# Stepwise edits to an antibody Fv against nitrate reductase

## The starting design

The starting design is an antibody Fv modelled against a nitrate reductase sequence from Alphaproteobacteria, possibly a single domain of the protein.

Starting design: VH: QVQLVQSGGGLVQPGGSLRVSCAASGFSLSNTIMDWVRQAPGKGFEWVGRSIKWGSISTTEYAASVRGRFTISRHTSEDLLYLELNTVKTEDTAVYFCARWKNGYSDSSYFVFFIDIWGQGTMVTVSS VL: DIQMTQSPSSVSASVGDRVIITCRASQGIRKDLAWYQQKPGRAPRLLIYDASNLQSGVPSRFSGRGSGTEFTLTINSLQPEDFATYYCQQDYSSPSTFGGGTKVEIK

Target: MANPAASVSPFFRKADQAAVRRLKQQTSERFRLSEDVIIMVTELACTIPGCPPVETVFAFWPEDGQRRQFKIFKPAAEVDEADLPPWWMKDALIVPDWIDCECC

Predicted starting complex, target first:
Amino acid sequence: MANPAASVSPFFRKADQAAVRRLKQQTSERFRLSEDVIIMVTELACTIPGCPPVETVFAFWPEDGQRRQFKIFKPAAEVDEADLPPWWMKDALIVPDWIDCECC
Amino acid sequence: QVQLVQSGGGLVQPGGSLRVSCAASGFSLSNTIMDWVRQAPGKGFEWVGRSIKWGSISTTEYAASVRGRFTISRHTSEDLLYLELNTVKTEDTAVYFCARWKNGYSDSSYFVFFIDIWGQGTMVTVSS
Amino acid sequence: DIQMTQSPSSVSASVGDRVIITCRASQGIRKDLAWYQQKPGRAPRLLIYDASNLQSGVPSRFSGRGSGTEFTLTINSLQPEDFATYYCQQDYSSPSTFGGGTKVEIK
């Protein structure tokens, strides 16, 4: 009844909370966000062959109302400040609200 | 030694096409931000476009002057970046440079990005 | 698009002189500005990034200042090898744009 097919679906998991706090602060500074902007940092576990086993997902919704999202292909504790995109890439991060977060 | 080595280019008639290539040596293009920038003879620089491969981010941007006519692409396993110039005009005559973005630490205690390496340049001449 | 205006367009100076080059942005770009040196027939060389940070291997006679809309590159004691054209570039927003250049000539 339980089968391997269920294990191939990606799922969110709880990341190291010290890393999450650090990454939220660094993301806010990098993209020059006001303190009112909520930043989500979470891990996506993935078993799809060819994908990293854990990816860190960043999402935030600035005052322009357009959600931004990106992934770094490491666990949150391994993501460092150099992995974050530059400020001028900010509009390349815009995603439609309907897009589900998938592996890779 | 880290460098960008360019090839291709040459003479092309208006309306024609050609390709400029940029090879990464000493590093991989798999997670990089790369620009194409051109310089007309005796003139300053004009940004042409950008290829972004950074984590999940994979996108290409073009200057309005070339959008719809030029295409930036990569051959990732060979660490090659391409600029395809199509439907060329005489005003596309220039030396074309590829350039790599790098991050570094600023005096302000923030990570910043800047272009650290340029290719040697490839001349493209559009003439009848 | 953010326009970058450079001045002067050229300057003649003697070895040992102090040369100041100005770059103005059409809107605020914080410190997101780089300076390049280009000699004829060659690719540009990065001198300064983030307005004031000296790139590795660049002589300390080069310095950059500024924030917002006005920036300067200073060469404190001009050397013969500094005969070149200098360009600023903003990387605050896309498209990235360059100043028109300043040609530094040795008298």
């Amino acid at each position: 009844m339980a089968n391997p097919a269920a294990s191939v679906s990606p799922f969110f998991r709880k990341a190291d909370q010290a890393a999450v706090r650090r990454l939220k602060q660094q993301t806010s500074e990098r993209f020059r966000l006001s303190e009112d902007v909520i930043i989500m940092v979470t891990e996506l576990a993935c078993t799809i062959p060819g994908c990293p086993p854990v990816e860190t997902v960043f999402a935030f919704w600035p005052e322009d109302g357009q959600r931004r999202q990106f992934k770094i292909f490491k666990p949150a504790a391994e993501v460092d400040e150099a992995d974050l995109p530059p400020w001028w890439m900010k509009d390349a991060l815009i995603v439609p609200d309907w897009i589900d977060c998938e592996c890779c | 030694q880290v460098q960008l080595v360019q090839s291709g280019g040459g003479l092309v008639q208006p309306g024609g096409s050609l390709r400029v290539s940029c090879a990464a040596s000493g590093f991989s293009l798999s997670n990089t931000i790369m620009d194409w920038v051109r310089q007309a003879p005796g003139k300053g620089f004009e940004w042409v476009g950008r290829s972004i491969k950074w984590g999940s981010i994979s996108t290409t941007e073009y200057a309005a002057s070339v959008r719809g006519r030029f295409t930036i692409s990569r051959h990732t396993s060979e660490d090659l970046l391409y600029l395809e110039l199509n439907t060329v005009k005489t005003e596309d005559t220039a030396v074309y440079f590829c350039a790599r973005w790098k991050n570094g630490y600023s005096d302000s205690s923030y990570f910043v990005f800047f272009i650290d390496i340029w290719g040697q340049g490839t001349m493209v001449t559009v003439s009848s | 698009d953010i326009q970058m205006t450079q001045s002067p367009s050229s300057v003649s100076a003697s070895v040992g002189d102090r040369v100041i080059i100005t770059c103005r942005a059409s809107q605020g770009i914080r410190k997101d500005l780089a300076w390049y040196q280009q000699k004829p027939g060659r690719a540009p060389r990065l001198l300064i990034y983030d307005a004031s940070n000296l790139q590795s291997g660049v002589p300390s006679r080069f310095s950059g200042r500024g924030s917002g809309t006005e920036f300067t590159l200073t060469i404190n004691s001009l050397q013969p090898e500094d005969f070149a054209t200098y360009y600023c570039q903003q990387d605050y927003s896309s498209p990235s744009t360059f100043g028109g250049g300043t040609k530094v000539e040795i008298k």

Every structure and binding outcome here comes from computation rather than experiment. Numbering is sequential along each chain and follows no antibody scheme.

The Fv sits over target P85 to M89, where a loop runs into a helix. Heavy-chain I33, R50 and W101 and light-chain D91 surround target W88, while heavy-chain F113 rests against target P85 and P86. In CDR-H2, heavy-chain W54 and S56 hydrogen-bond to the backbones of target D83 and K71, respectively. CDR-H3 reaches target E81 and A82, and the light chain meets target R32 and W87. Each round edits the working design, meaning the best so far, and is compared with it.

## Round 1: heavy-chain L52 and W105

If heavy-chain I to L at position 52 and Y to W at position 105 are introduced, binding is predicted to weaken sharply. Position 52 still lies against target M89, and position 105 still only grazes target E81. The contacts do not explain the loss, and the starting design stays.

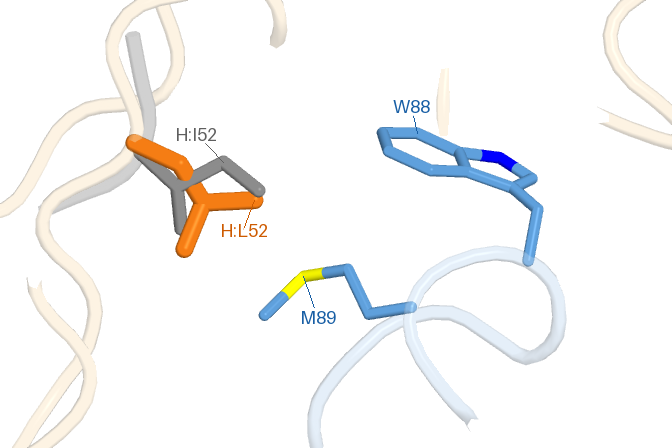
Heavy-chain I to L at position 52, with the old side chain gray, the new one orange, and target W88 and M89 blue. Only one of the repeated predictions is pictured each time, with dashes for its possible hydrogen bonds; some don't hold up in repeat predictions, and the text doesn't count them.

## Round 2: heavy-chain D53 and light-chain D92

Pairing heavy-chain K to D at position 53 with light-chain Y to D at position 92 seems to help predicted binding. Light-chain D92 gives up packing against target W87 but keeps the backbone hydrogen bond and adds a salt bridge to target R32. Heavy-chain Y105 also gains a hydrogen bond to target E81. Position 53 makes no lasting contact in either form, though its contribution cannot be separated. Both edits enter the working design.

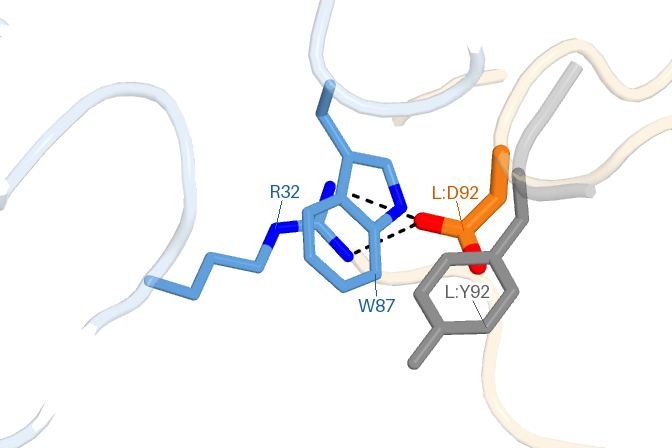
Light-chain Y to D at position 92, with target R32 and W87.

## Round 3: heavy-chain L113 and light-chain E93

Following heavy-chain F to L at position 113 and light-chain S to E at position 93, the target is expected to be bound far worse. The leucine keeps target P86 but loses P85, suggesting that a ring covers these prolines better. A new salt bridge from light-chain E93 to target K90 does not rescue the pair, which is dropped.

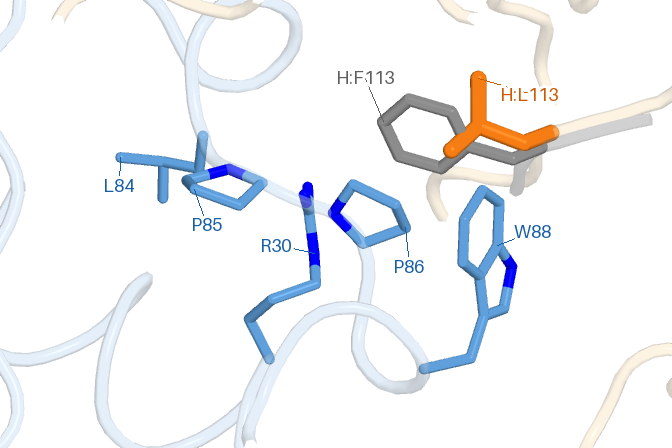
Heavy-chain F to L at position 113, with target P85 and P86.

## Round 4: heavy-chain L56 and light-chain E92

With heavy-chain S to L at position 56 and light-chain D to E at position 92 in place, modelled binding is much weaker than for the working design. The leucine still touches target K71 and F73 but loses serine's hydrogen bonds to the K71 backbone. The glutamate keeps the salt bridge to target R32 but loses the backbone bond to target W87. Neither is kept.

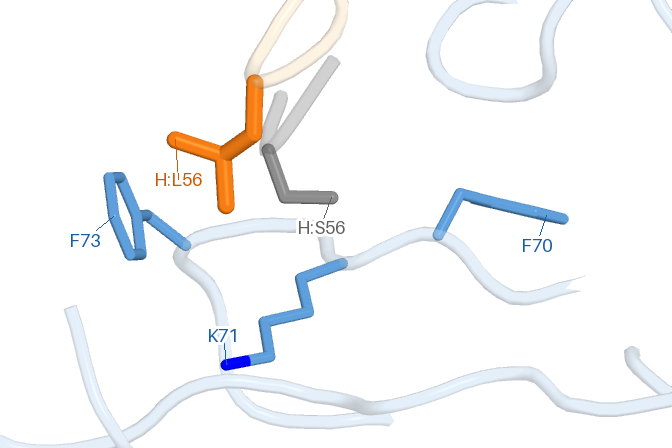
Heavy-chain S to L at position 56, with target F70, K71 and F73.

## Round 5: heavy-chain V101 and V111

With heavy-chain W to V at position 101 and F to V at position 111 in place, predicted binding falls steeply. The tryptophan lies against target W88, and the phenylalanine against target R30, E81 and A82. Valines may be too small to replace them, but the edited complex cannot be placed reliably. Both are dropped.

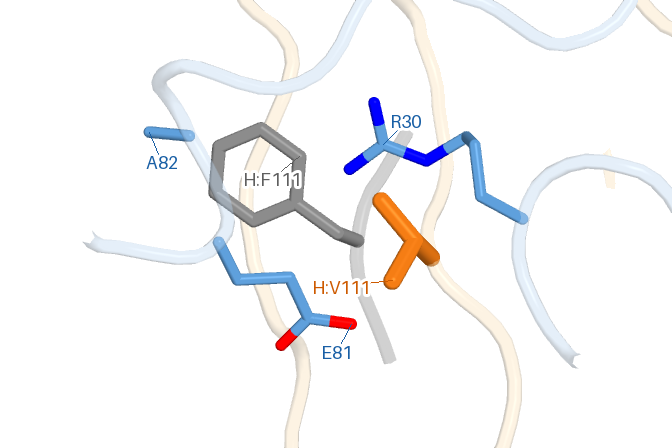
Heavy-chain F to V at position 111, with target R30, E81 and A82.

## Round 6: heavy-chain Y56 and S111

If heavy-chain S to Y at position 56 and F to S at position 111 are introduced, binding is expected to weaken greatly. The tyrosine hydrogen-bonds to target Q69 instead of K71, and heavy-chain W54 and I57 lose contacts, suggesting that its bulk unsettles CDR-H2. The new serine hydrogen-bonds to target R30 and still touches target E81 and A82. Neither is retained.

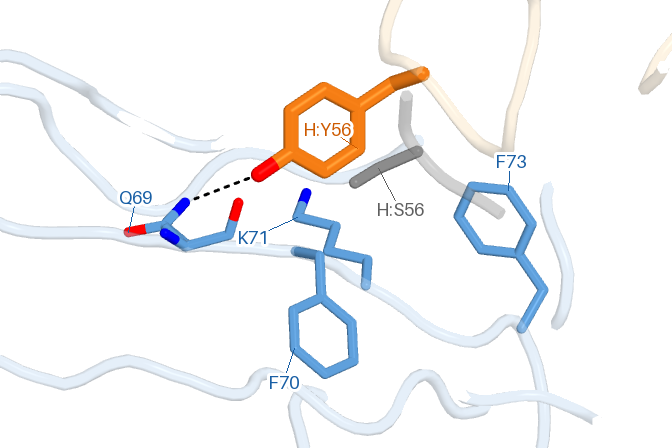
Heavy-chain S to Y at position 56, with target Q69, F70, K71 and F73.

## Round 7: heavy-chain E55 and L57

Combining heavy-chain G to E at position 55 with I to L at position 57 seems to hurt predicted binding badly. The glutamate touches target I72 but sits near target D83, where like charges probably repel. The leucine keeps target M89 while losing F70, P85 and L93, and heavy-chain S56 loses its backbone pairing with target K71. The pair is discarded.

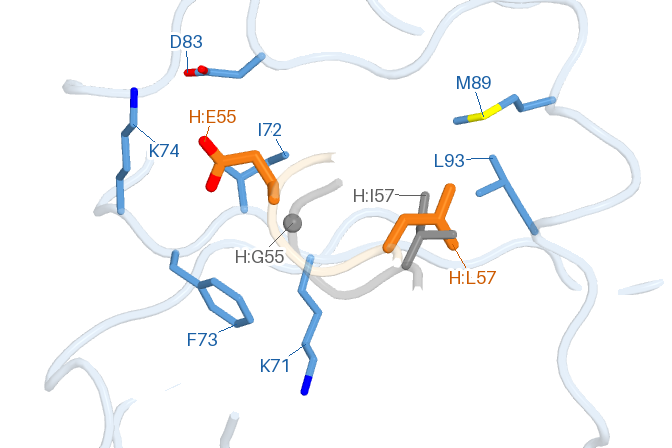
Heavy-chain G to E at position 55 and I to L at position 57, with target I72, D83, M89 and L93.

## Round 8: heavy-chain R56 and light-chain G92

Following heavy-chain S to R at position 56 and light-chain D to G at position 92, the target is predicted to be bound much worse. The long arginine reaches the backbone of target C104 and abandons the bonds to target K71. The glycine loses both the salt bridge to target R32 and the backbone bond to target W87. The working design stands.

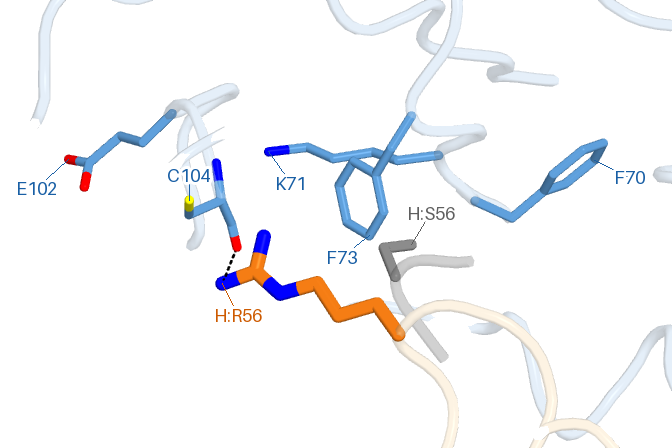
Heavy-chain S to R at position 56, with target K71, F73 and C104.

## Round 9: heavy-chain T105 and light-chain L94

With heavy-chain Y to T at position 105 and light-chain S to L at position 94 in place, computed binding is far weaker than for the working design. Threonine may be too short to replace tyrosine's hydrogen bond to target E81, while light-chain S94 has no lasting contact to lose. The new arrangement is too uncertain to interpret, and both edits are dropped.

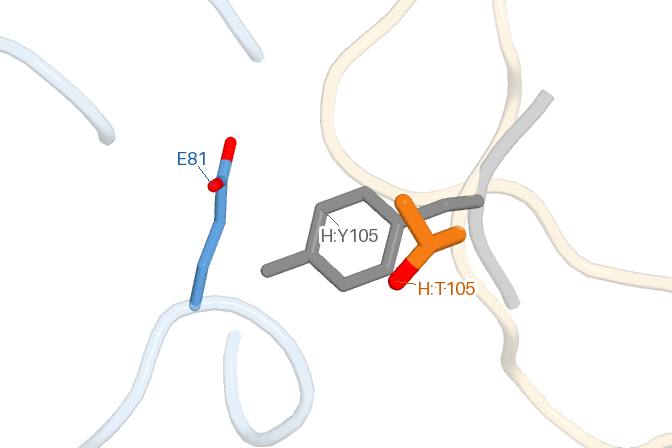
Heavy-chain Y to T at position 105, with target E81.

## Round 10: heavy-chain W113 and light-chain T92

With heavy-chain F to W at position 113 and light-chain D to T at position 92 in place, predicted binding rises. The larger ring keeps target P85 and P86 and extends to W87. The threonine gives up the salt bridge to target R32 and the backbone bond to target W87, but light-chain D91 now bonds to W87 and light-chain D32 rests against it. Better coverage of that tryptophan may outweigh the lost charge pair, although neither edit is isolated. Both are carried forward.

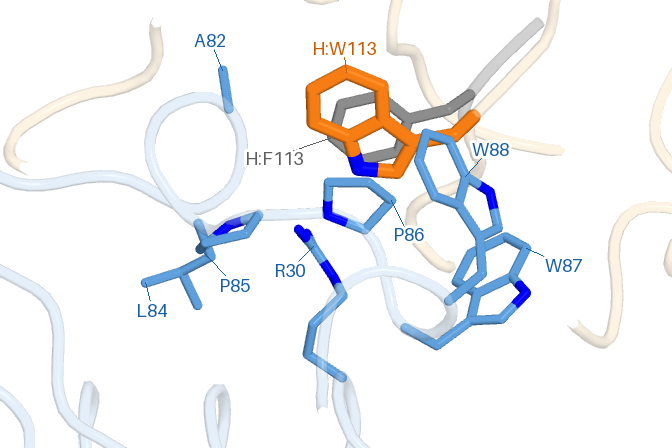
Heavy-chain F to W at position 113, with target P85, P86 and W87.

## Round 11: light-chain L91 and P94

If light-chain D to L at position 91 and S to P at position 94 are introduced, binding is predicted to stay about the same. Position 91 loses packing against target W88 but keeps its backbone bond to target W87, which needs no acidic side chain. Position 94 only brushes target W88 either way. Neither is adopted.

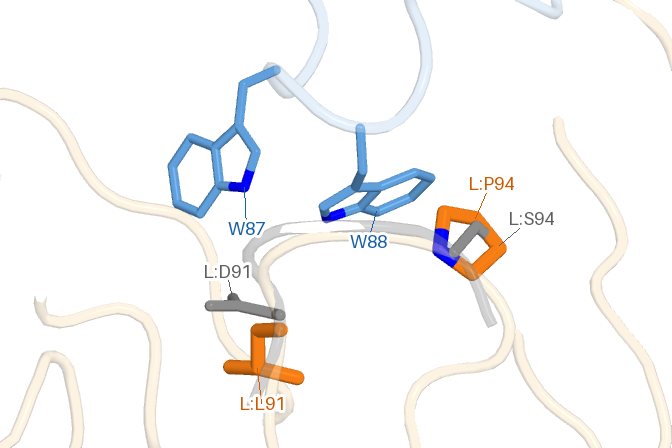
Light-chain D to L at position 91 and S to P at position 94, with target W87 and W88.

## Round 12: heavy-chain K50 and light-chain K91

Pairing heavy-chain R to K at position 50 with light-chain D to K at position 91 seems to hurt modelled binding. Both positions slip from close to marginal contact with target W88. The backbone bond to target W87 moves from light-chain position 91 to T92, and heavy-chain W113 loses its W87 contact. Looser packing around both target tryptophans may explain the decline. Neither edit is kept.

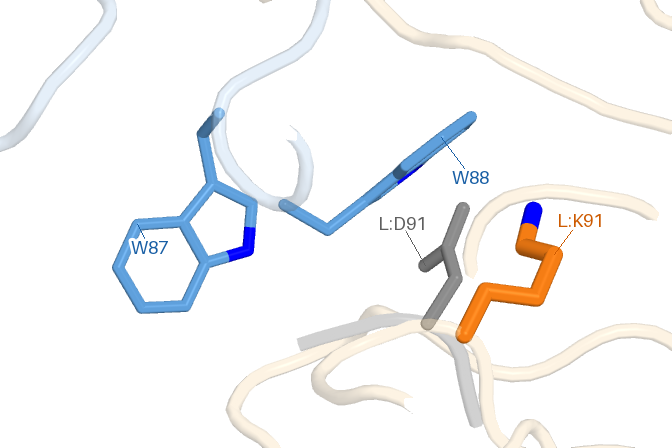
Light-chain D to K at position 91, with target W87 and W88.

## Round 13: light-chain Y30

Following light-chain R to Y at position 30, the target is expected to be bound worse than by the working design. Tyrosine removes a like charge beside target R32, keeps that contact and adds target W87, all of which looks favorable. The cost may lie elsewhere, since heavy-chain Y105 loses target E81 and heavy-chain I33 loses target M89. The arginine stays.

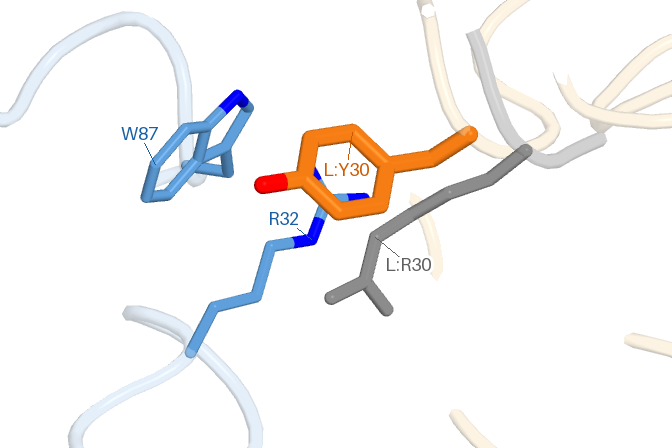
Light-chain R to Y at position 30, with target R32 and W87.

## Round 14: heavy-chain A55

With heavy-chain G to A at position 55 in place, predicted binding is stronger than for the working design. Glycine only skims target K71 and F73, whereas alanine nestles against target F70 and P85. It takes over the F70 contact from heavy-chain I57 and the backbone pairing with target K71 from heavy-chain S56. A methyl group appears to fit this nonpolar patch without the bulk or charge of the earlier glutamate. The edit is carried forward.

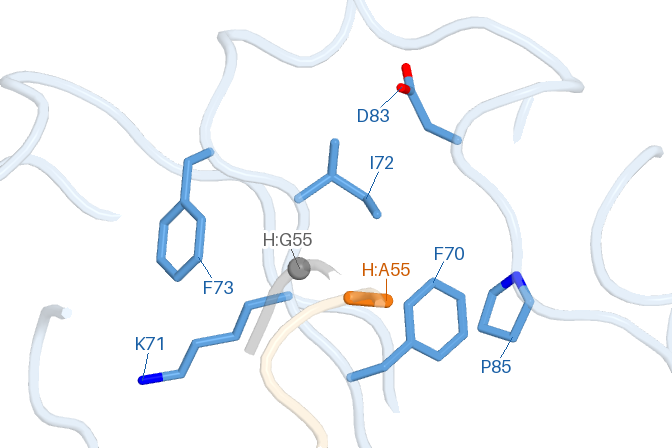
Heavy-chain G to A at position 55, with target F70, K71 and P85.

## Round 15: heavy-chain D33

With heavy-chain I to D at position 33 in place, computed binding falls sharply. Isoleucine lies against target P86 and W88; aspartate touches and hydrogen-bonds to W88 but loses P86. The Fv shifts, and heavy-chain W54 leaves target D83. A charge is probably costly on this nonpolar surface, and the edit is dropped.

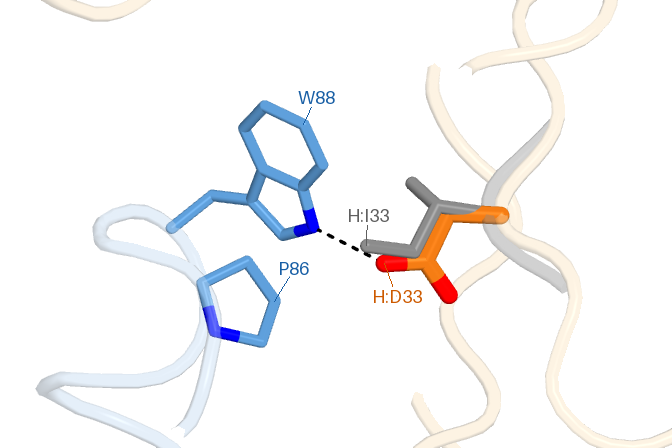
Heavy-chain I to D at position 33, with target P86 and W88 and the old binder overlaid on the new pose.

## Round 16: light-chain N91

If light-chain D to N at position 91 is introduced, binding is expected to stay about the same. As with leucine, packing against target W88 goes and the backbone bond to target W87 remains, suggesting that the negative charge is dispensable. The working design keeps aspartate.

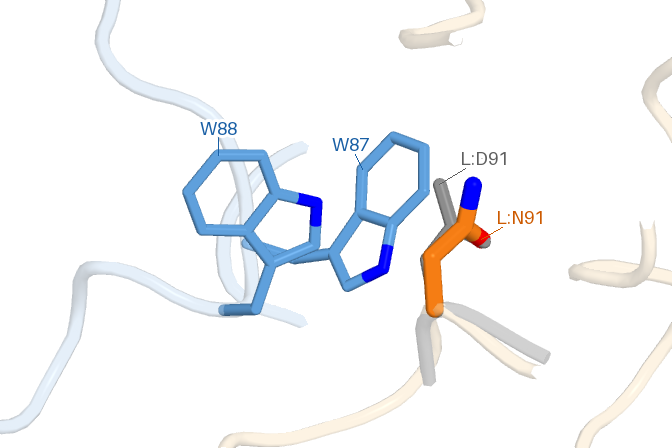
Light-chain D to N at position 91, with target W87 and W88.

## Round 17: heavy-chain L54 and Y111

Combining heavy-chain W to L at position 54 with F to Y at position 111 seems to hurt predicted binding severely. Leucine cannot supply tryptophan's hydrogen bond to the target D83 backbone, and it leaves target D83 and P85 for M89. Heavy-chain A55 also loses its hold on target F70, K71 and P85. The tyrosine's new backbone bonds to target R30 and E81 do not rescue the pair, which is discarded.

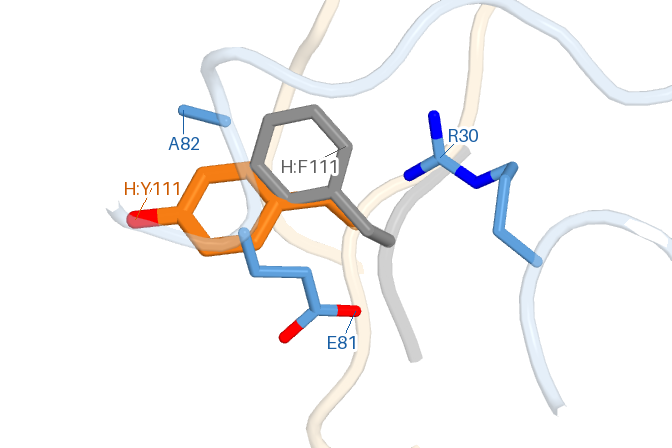
Heavy-chain F to Y at position 111, with target R30, E81 and A82.

## The final design

The best design comes from round 14 and is predicted to bind far better than the start, with a confidently modelled interface. It carries heavy-chain D53, A55 and W113 and light-chain T92.

Final design: VH: QVQLVQSGGGLVQPGGSLRVSCAASGFSLSNTIMDWVRQAPGKGFEWVGRSIDWASISTTEYAASVRGRFTISRHTSEDLLYLELNTVKTEDTAVYFCARWKNGYSDSSYFVWFIDIWGQGTMVTVSS VL: DIQMTQSPSSVSASVGDRVIITCRASQGIRKDLAWYQQKPGRAPRLLIYDASNLQSGVPSRFSGRGSGTEFTLTINSLQPEDFATYYCQQDTSSPSTFGGGTKVEIK

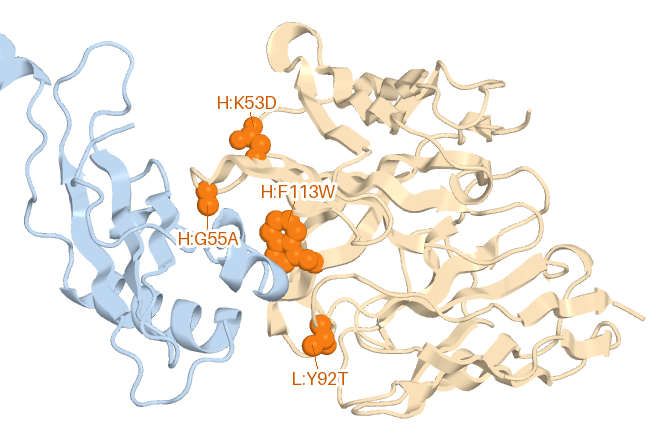
The final complex, with the target pale blue, the binder pale orange and side chains that differ from the start as orange spheres.

## What this target wants from a binder

The predictions favor nonpolar cover over target P85 to W88, with isoleucine at heavy-chain position 33 and, judging from paired edits, a large aromatic at position 113. Beside target F70 and K71, they favor small CDR-H2 residues that hydrogen-bond to the strand's backbone: heavy-chain A55, the only improvement tested alone, and S56. Paired edits also support keeping heavy-chain R50, I52, W54, I57, W101, Y105 and F111, without establishing each one's share.

Light-chain position 91 tolerates aspartate, asparagine or leucine, all of which keep the backbone bond to target W87. Light-chain position 30 fares better as arginine than as tyrosine, and a salt bridge from position 92 appears optional.

The predictions disfavor acids at heavy-chain positions 33 and 55, bulk at position 56 and smaller replacements for the interface aromatics, although only the effect at position 33 is isolated. They also caution against gaining a new polar contact at the expense of existing packing and backbone hydrogen bonds.